Nanobody variants against a probable aspartate racemase

The target was a probable aspartate racemase from Alphaproteobacteria: MPGLRRIGILGGMGVEATLELMKRVHAATPAEDDQDHVPMFVDMNPQVPSRIRHVIEKTGPDPGPVLAQMAARLELAGAQVLAMPCNTAHLYATQIEDAVGISLLNMPKLACAQAAQGMKRGGIVGILASPATNSSGLFGNFLARHEVQSAFPENEDGILASIRRIKKSGPTQTDITLLEREAASLVRRGAERVIIGCSEFSLVSERIRCPVPILDTLDVLVSEIVSFSGVRTKSPA

The starting nanobody, numbered sequentially along its chain, was: QLQLVESGGGLVQAGGSMRLSCAASRNDGILWMGWHRQAPGKQRELVAKILEDLQLYADSVKGRFTISRDNTKNTVYLQMNSLKVEDTAVYYCAAKLEGLKDVYWGQGTQVTVSS

Co-folded model of the target and the binder:
């Protein structure tokens, strides 16, 4: 009898990243039959206004109200917790949480807590993520709670261009090469661990070679979803 | 800090109508108000919510129930039409305040739909 708890996914930011979350949740579930899999309600909404445009460029419609309405509709559908495979969108987490009586699994918060485990005070975590998350302090503020510093790529234009390419045409070797170069630069600047903090970069995270441990925020979210739902977990791929 | 008082429940014949009311002890800082219900032996489920100007409904009640708000009386209403026996439940008013994590609940009001 499935006593599995139902997950609501705020998706479409981007579409491929949402599909990848669903694929990884499925892969992480030790199932013998369809009923053993995590039940999901997915709002695949690519019409959510651009988070980068609103945060960095200070233009365009506010994504917050759209995200709040998506959360409320997922709650009404029967979702018992929310998940959102977009790190930048967590800048609106308070507005999402305010709209519902259920919780949001905060992907960047959870990932920062995991990345900081076992680190000495003043250690450095490199962050491969949108410049919007640097300028807003998203990852930096969570890491600071653990007395750990964050470092971001100096090549902000390259990172943004890569995110836009992936959203438009999917990832290519060009994106993998860029991410490996930026990860190496972060390590030379003292990073002891690297977070993949953009769901578009999660699409290639398993193919990125890096001399220090890499933590993909999407994998952290997968583990939290599977745990919340009540299935037994497998090691992430 | 916030008190919610439901009224308007009772016994009604299938196909009939009933209106529930929920009076809130304050009106400032309320982010949303809504109605849940709990049928015998079942888990509590969200039925309707009013979030600013947006009215949202569970599929099981869509088209039959209408949520509305009178801000001058700090009161939310649930108009229930075309009632069915499976609508029999205790109906709870719920609200969320700005800056607080917890959901506030009323005491509940019984709605019984007879065939």
């Amino acid at each position: 009898m499935p006593g599995l708890r139902r997950i609501g996914i705020l998706g479409g930011m981007g579409v491929e990243a949402t599909l990848e979350l669903m694929k990884r949740v499925h892969a992480a579930t030790p199932a013998e039959d369809d009923q053993d899999h995590v039940p999901m309600f997915v709002d695949m909404n690519p019409q959510v206004p651009s988070r980068i445009r609103h945060v960095i460029e200070k233009t365009g419609p506010d994504p917050g109200p759209v995200l709040a309405q998506m959360a409320a509709r997922l709650e009404l559908a029967g979702a018992q917790v929310l998940a959102m495979p977009c790190n930048t969108a967590h800048l609106y987490a308070t507005q999402i949480e305010d709209a519902v009586g259920i919780s949001l699994l905060n992907m960047p918060k959870l990932a920062c807590a995991q990345a900081a485990q076992g680190m000495k005070r003043g250690g450095i975590v490199g962050i491969l993520a949108s410049p919007a998350t640097n300028s807003s302090g998203l990852f930096g503020n969570f890491l600071a709670r653990h007395e750990v510093q964050s470092a971001f790529p100096e090549n902000e234009d390259g990172i943004l261009a890569s995110i836009r390419r992936i959203k438009k045409s999917g990832p290519t070797q060009t994106d993998i090469t860029l991410l490996e170069r930026e990860a190496a630069s972060l390590v030379r600047r003292g990073a002891e661990r690297v977070i993949i903090g953009c769901s578009e970069f999660s699409l290639v995270s398993e193919r990125i070679r890096c001399p220090v441990p890499i933590l993909d925020t999407l994998d952290v979210l997968v583990s939290e979803i599977v745990s919340f739902s009540g299935v037994r977990t497998k090691s992430p791929a | 800090q916030l008190q919610l008082v439901e009224s308007g429940g009772g016994l009604v014949q299938a196909g009939g109508s009933m209106r529930l009311s929920c009076a809130a002890s304050r009106n400032d800082g309320i982010l949303w108000m809504g109605w849940h219900r709990q049928a015998p032996g079942k888990q509590r489920e969200l039925v309707a919510k009013i979030l600013e100007d947006l009215q949202l409904y569970a599929d099981s009640v869509k088209g039959r129930f209408t949520i509305s708000r009178d801000n001058t009386k700090n009161t939310v209403y649930l108009q229930m039409n075309s009632l069915k026996v499976e609508d029999t439940a205790v109906y709870y008013c719920a609200a969320k305040l700005e800056g607080l994590k917890d959901v506030y609940w009323g005491q509940g009001t019984q709605v019984t739909v007879s065939s």

All structures and binding outcomes described here were predicted by computation, and none was measured.

1. The first variant carried Leu54Phe in the binder's CDR2, where the leucine rested against target Gln69. Predicted affinity was far lower than for the starting design, which remained the parent, the best design so far and the base for the next edit. The variant could not be placed on the target with confidence. A rigid aromatic ring may have been harder to fit against this helix than the smaller leucine.

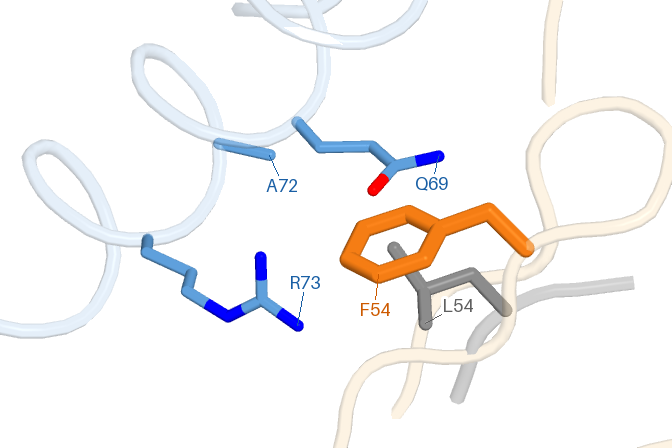
Leu54Phe is shown with target Gln69, Ala72 and Arg73, the old side chain in gray, the new one in orange and the target residues in blue. Dashes in these pictures mark polar contacts in a single prediction; the text goes by what most predictions agree on, which may be fewer bonds.

2. Leu31Phe + Leu56Pro changed a CDR1 leucine that touched target Asp98 and a CDR2 leucine that lay across target Ala72, Arg73 and Leu76. Computed binding went down sharply, and no reliable complex emerged. Proline restricts the backbone and has less reach than leucine, so it may have undone the packing at position 56, but its effect could not be separated from that of the phenylalanine.

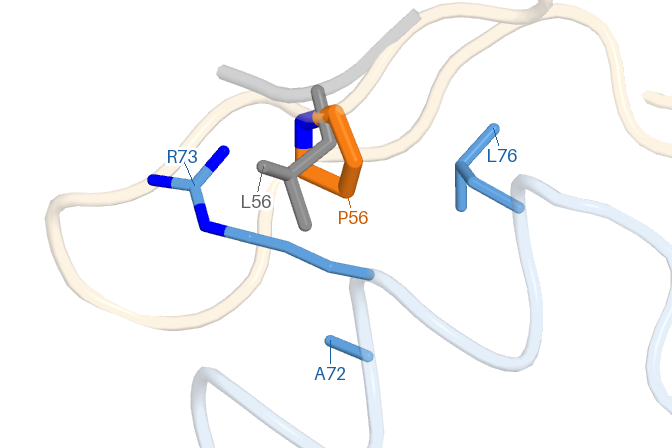
Leu56Pro is overlaid on the parent's pose beside target Ala72, Arg73 and Leu76.

3. Lys96Glu reversed the charge of a CDR3 residue that hydrogen-bonded to the backbone of target Glu97 and Val100. The variant was predicted to bind far worse, and its position on the target was uncertain. Lysine can donate hydrogen bonds to the carbonyl oxygens exposed at the end of a helix. Glutamate cannot, and it was probably also repelled by the target's acidic Glu97 and Asp98.

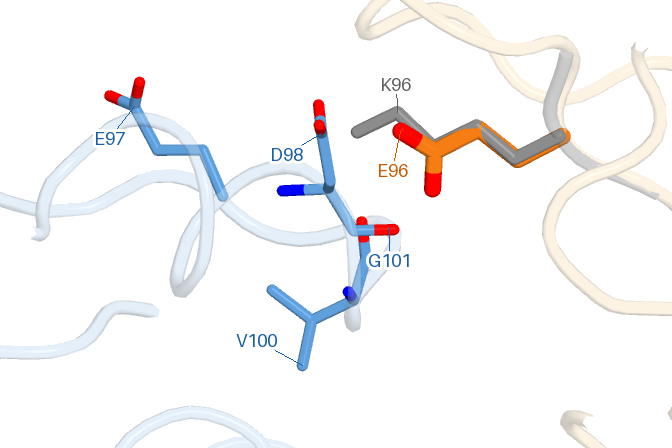
Lys96Glu is superimposed on the parent's pose with target Glu97, Asp98, Val100 and Gly101.

4. Leu56Asp + Tyr57Phe altered neighbors in CDR2: the leucine packed against target Ala72, Arg73 and Leu76, while the tyrosine only grazed Leu76. The pair was predicted to be very harmful and gave no trustworthy bound structure. The likelier cause was the aspartate, since a charged group is costly to strip of water and press against nonpolar side chains, although neither edit was tested alone.

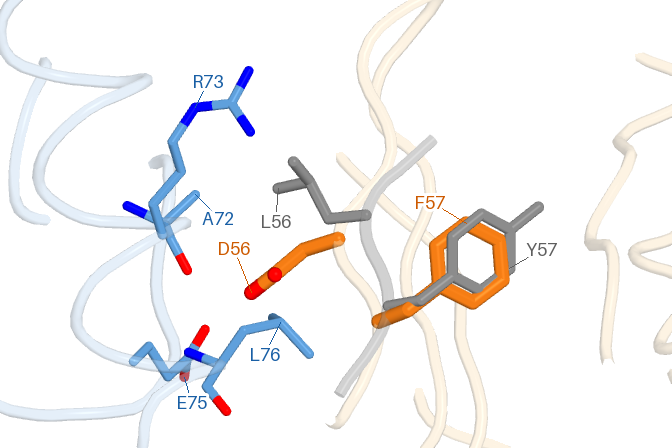
Leu56Asp + Tyr57Phe is laid over the parent's pose near target Ala72, Arg73, Glu75 and Leu76.

5. Leu56Val put a shorter hydrophobic side chain where the binder met target Ala72, Arg73 and Leu76. Predicted affinity was much lower, with no dependable model of the new contacts. Evidently a nonpolar side chain was not enough. Valine is one carbon smaller and branches right next to the backbone, so it may have failed to reach the surface that leucine covered.

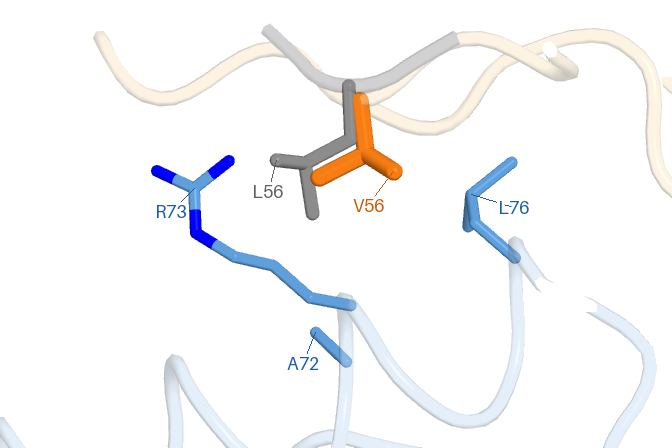
Leu56Val is overlaid on the parent's pose with target Ala72, Arg73 and Leu76.

6. Val103Tyr enlarged a CDR3 residue that sat against Gly101 in a target loop. Computed binding went down steeply, and the variant had no well-defined placement. Because glycine has no side chain, a binder residue that touches it lies close to the target's backbone. There may have been room for a compact valine but not for a tyrosine ring.

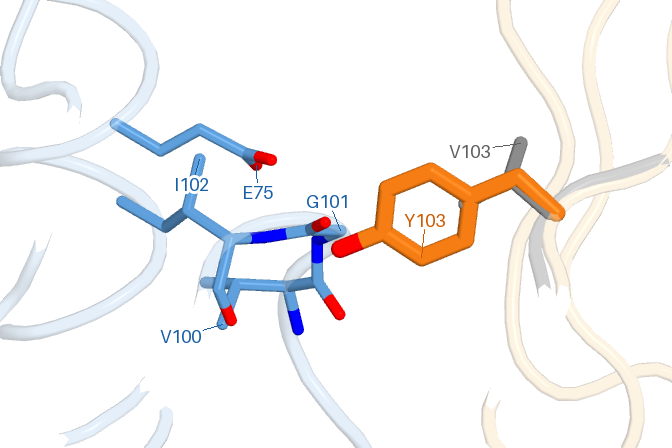
Val103Tyr is superimposed on the parent's pose beside target Glu75, Val100, Gly101 and Ile102.

7. Tyr57Asn replaced the CDR2 tyrosine that brushed target Leu76 with a small polar residue. The edit was predicted to be harmless, leaving computed binding about the same, and it was not carried forward. Asparagine made the same marginal contact. This suggested that the aromatic ring contributed little to the interface, in contrast to the leucine just before it in the chain.

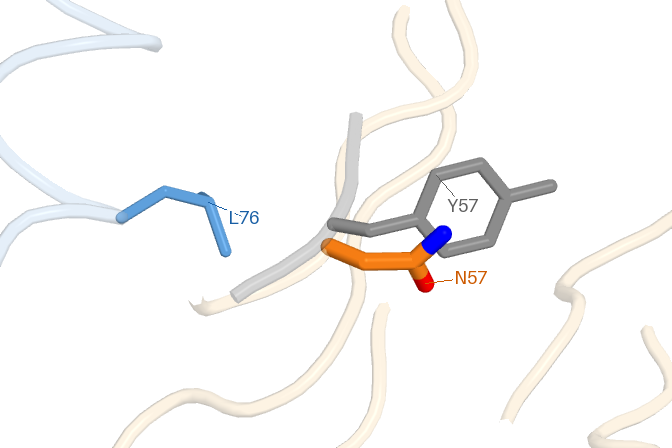
Tyr57Asn is shown beside target Leu76.

8. Leu56Phe placed a larger hydrophobic residue at the binder position facing target Ala72, Arg73 and Leu76. This variant was predicted to bind much worse than the parent, and its bound arrangement was unreliable. Taken with the valine result, this pointed to a site sensitive to shape, where a broad, flat ring could not stand in for leucine's forked tip.

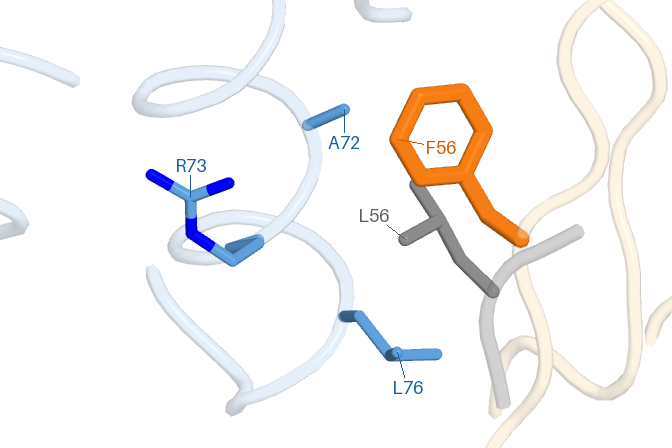
Leu56Phe appears with target Ala72, Arg73 and Leu76.

9. Glu98Arg reversed the charge of a binder CDR3 residue that had no consistent contact with the target. Predicted affinity was higher, and this variant became the parent. The arginine made no lasting contact either, so direct interactions did not explain the gain. One possibility was a longer-range electrostatic benefit, because the target site carried acidic residues at Glu75, Glu97 and Asp98.

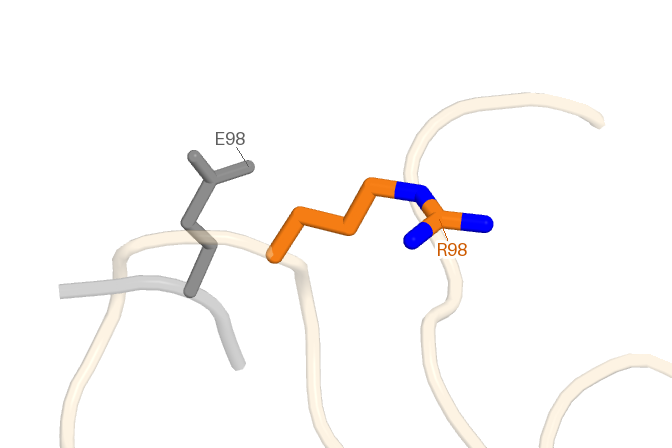
The binder's Glu98Arg is shown with no target residue near enough to be drawn.

10. Leu54Phe + Tyr57His was made on the parent carrying Arg98, in which Leu54 touched target Gln69 and Tyr57 skimmed target Leu76. Computed binding went down, and the pair was dropped. Phenylalanine still packed against Gln69, and histidine kept the faint contact with Leu76. The ring could therefore be accommodated at position 54 in this background, though perhaps less comfortably than leucine. The contacts showed no clear cause for the loss, and the histidine may have shared in it.

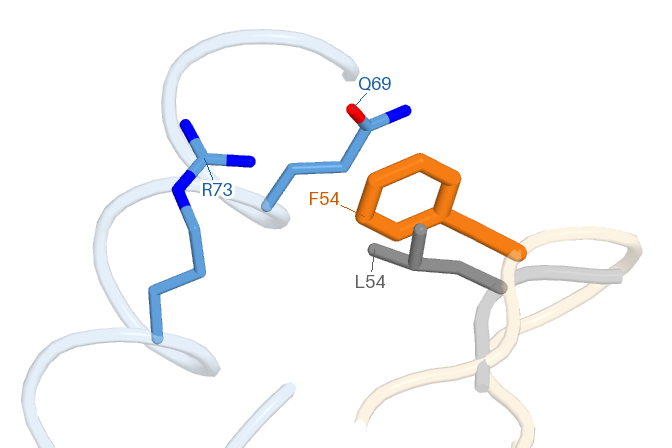
Leu54Phe is shown beside target Gln69 and Arg73.

11. Ala58Met lengthened a CDR2 side chain that was only just in contact with target Leu76. The edit was predicted to be helpful and joined Arg98 in the parent. Methionine also touched Leu76 only lightly, so the contacts offered no explanation. A flexible nonpolar chain might have settled favorably at the edge of the interface, but that remained a conjecture.

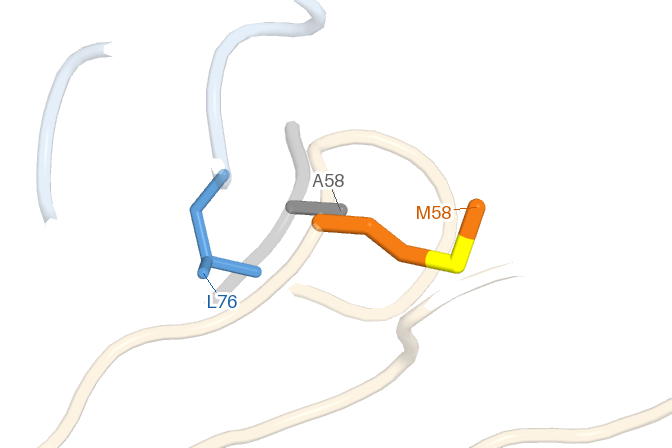
Ala58Met appears next to target Leu76.

12. Trp32Lys + Lys49His changed residues in CDR1 and CDR2. In the parent, Trp32 hydrogen-bonded to the backbone of target Asp98 and leaned on target Ala99, while Lys49 formed a salt bridge with target Glu75 and a hydrogen bond to the Ala99 backbone. Predicted affinity was far lower, and no convincing complex was obtained. Histidine, shorter than lysine and mostly uncharged, probably could not keep the salt bridge, and lysine lacks tryptophan's broad packing face. Either change, or both, could have been responsible.

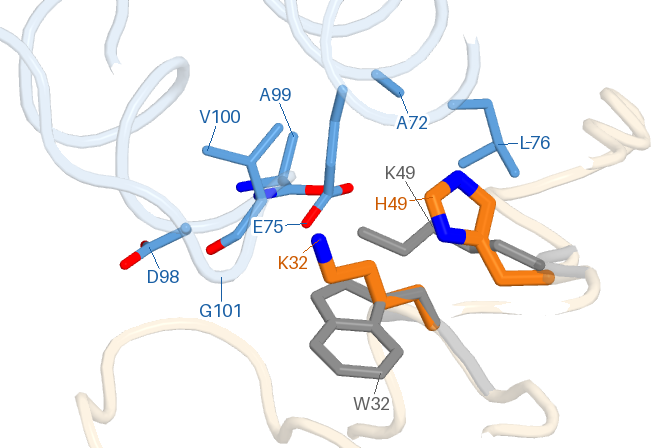
Trp32Lys + Lys49His is overlaid on the parent's pose with target Ala72, Glu75, Leu76, Asp98, Ala99, Val100 and Gly101.

13. Leu56Ile exchanged the binder leucine lying on target Ala72, Arg73 and Leu76 for its isomer. Computed binding went down by a large margin, and the new contacts could not be assigned with confidence. The two residues match in size and are similarly hydrophobic, which left geometry as the likely reason. Isoleucine, like valine, branches at the first side-chain carbon, whereas leucine branches one carbon farther out.

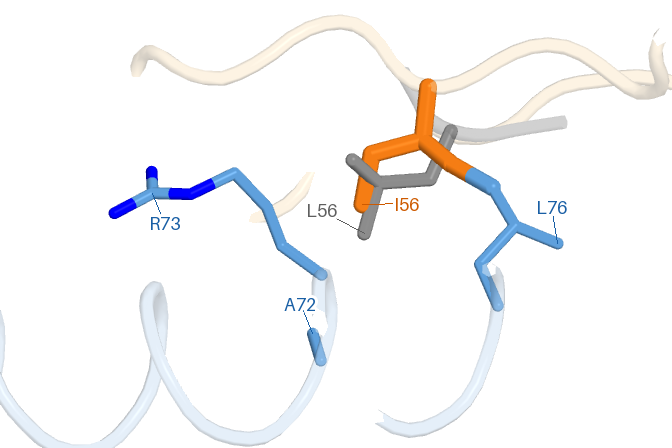
Leu56Ile is shown with target Ala72, Arg73 and Leu76.

14. Met58Tyr put an aromatic residue in place of the binder methionine that lightly touched target Leu76. The variant was predicted to bind far worse, so methionine stayed. Tyrosine kept a similarly slight contact, leaving the size of the loss unexplained. Since both alanine and methionine fared better, the position may have had room for a small or pliable side chain but not for a stiff, bulky one.

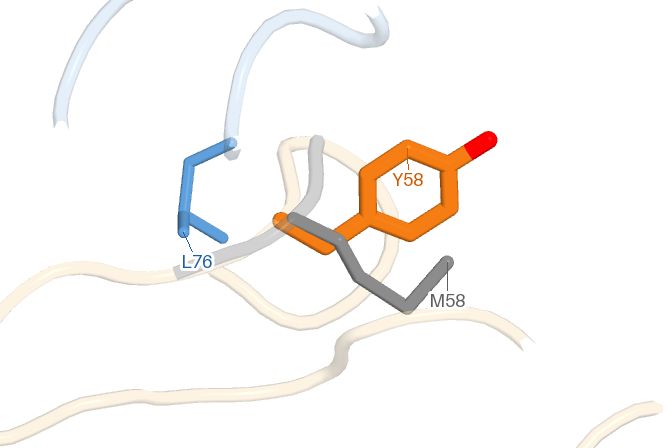
Met58Tyr is shown next to target Leu76.

15. Leu56Arg introduced a long, positively charged side chain where the binder's leucine covered target Ala72, Arg73 and Leu76. The edit was predicted to be very harmful, and the binder's placement became uncertain. Arginine would have brought a charge onto a largely nonpolar patch and close to the like charge of Arg73. As with the other replacements here, it probably also lacked the shape that let leucine fit.

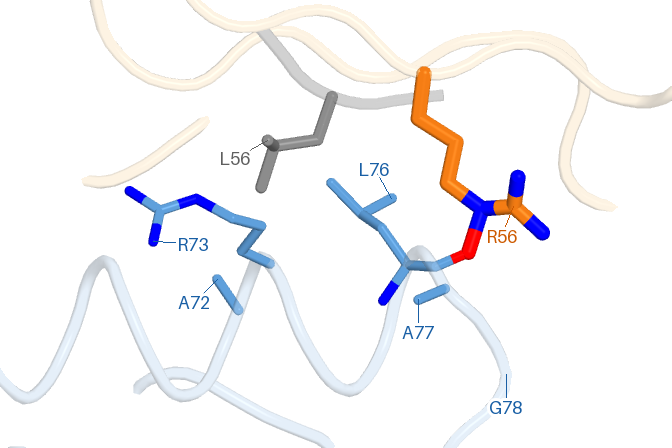
Leu56Arg appears with target Ala72, Arg73, Leu76, Ala77 and Gly78.

16. Leu54Asp + Tyr57Ala replaced a binder leucine that in this parent touched target Gln69 and Arg73, along with the tyrosine at the fringe of target Leu76. Predicted affinity was much lower. Asp54 hydrogen-bonded to Gln69, and Ala57 still grazed Leu76. Elsewhere, binder Trp32 gained packing against target Val100 and Gly101, and binder Gln43 gained a hydrogen bond to target Gln80. However, binder Leu56 came away from Ala72 and Arg73, and binder Lys96 lost a salt bridge that it made to target Asp98 in the parent. The new contacts apparently did not repay the lost packing along the helix. The earlier tolerance of asparagine at position 57 made Asp54 the stronger suspect, without proving it.

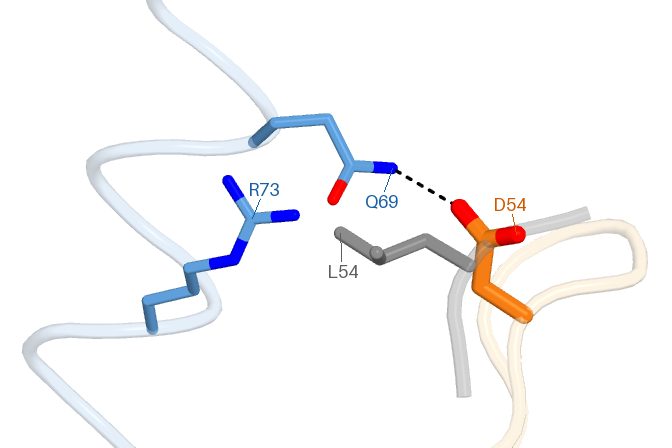
Leu54Asp is shown beside target Gln69 and Arg73.

17. Leu31Val + Gln55Pro shortened the CDR1 residue that touched target Asp98 and replaced a CDR2 glutamine that had no regular target contact. Computed binding went up, and both edits were kept. Val31 still packed against Asp98, and Pro55 made no stable contact. Binder Trp32 gained a hydrogen bond to the backbone of target Ala99 and packing against target Val100. Binder Lys96 traded its salt bridge with target Asp98 for a hydrogen bond to the backbone of target Glu97, while binder Leu54 lost touch with target Arg73. The smaller valine may have let Trp32 settle closer, and proline may have stiffened CDR2, but neither edit could be credited alone.

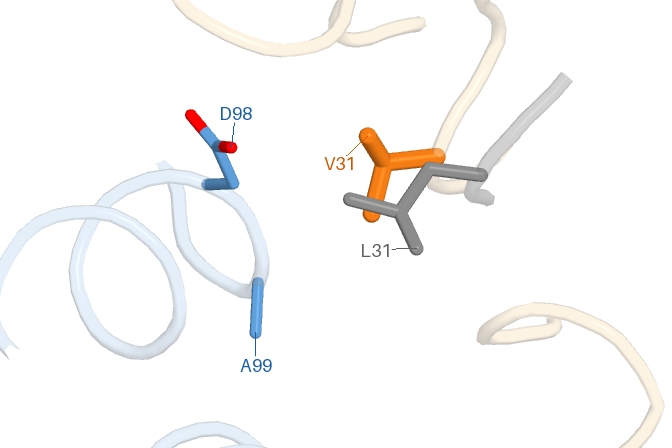
Leu31Val is shown with target Asp98 and Ala99.

The best design overall combined Leu31Val + Gln55Pro + Ala58Met + Glu98Arg. It was predicted to bind far better than the starting nanobody, with a confidently modelled interface, and its sequence was: QLQLVESGGGLVQAGGSMRLSCAASRNDGIVWMGWHRQAPGKQRELVAKILEDLPLYMDSVKGRFTISRDNTKNTVYLQMNSLKVEDTAVYYCAAKLRGLKDVYWGQGTQVTVSS

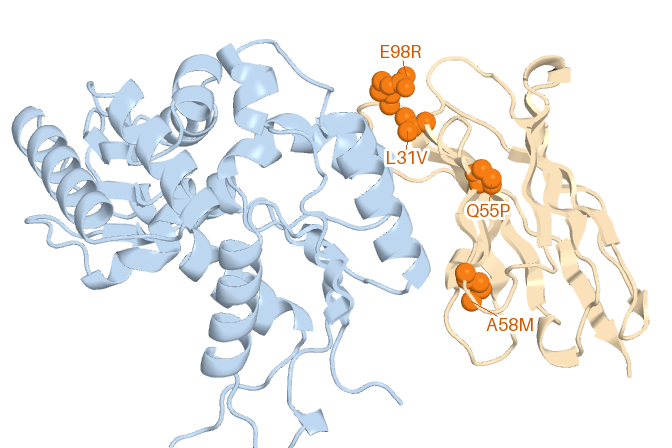
The whole final complex is shown with the target in pale blue, the binder in pale orange and the side chains that differ from the start as orange spheres.

For this target, the predictions favored a binder that paired closely fitted nonpolar packing with hydrogen bonds to exposed backbone. Along the target helix from Gln69 to Leu76, the packing came mainly from binder leucines: Leu46 on Glu75 and Leu76, Leu51 and Leu54 on Gln69, and Leu56 on Ala72, Arg73 and Leu76. Positions 46 and 51 were never varied. Position 56 appeared to need leucine itself, since every replacement tried, even isoleucine, came with far lower predicted affinity.

Around target Glu97 to Val100, the predictions favored hydrogen-bond donors. Binder Trp32 supplied both a donor and a broad packing surface, while Lys49 and Lys96 reached the target backbone with long, positively charged side chains, Lys49 also pairing with target Glu75. In the final model, the backbone of binder Gly99 added a hydrogen bond to target Asp98.

The predicted gains came from keeping that core and editing around it, with arginine at binder position 98, methionine at 58, and valine at 31 together with proline at 55. The predictions disfavored aromatic rings at binder positions 54, 56, 58 and 103, a negative charge at 96, arginine at 56, the combinations that put aspartate at 54 or 56, and the joint replacement of Trp32 and Lys49.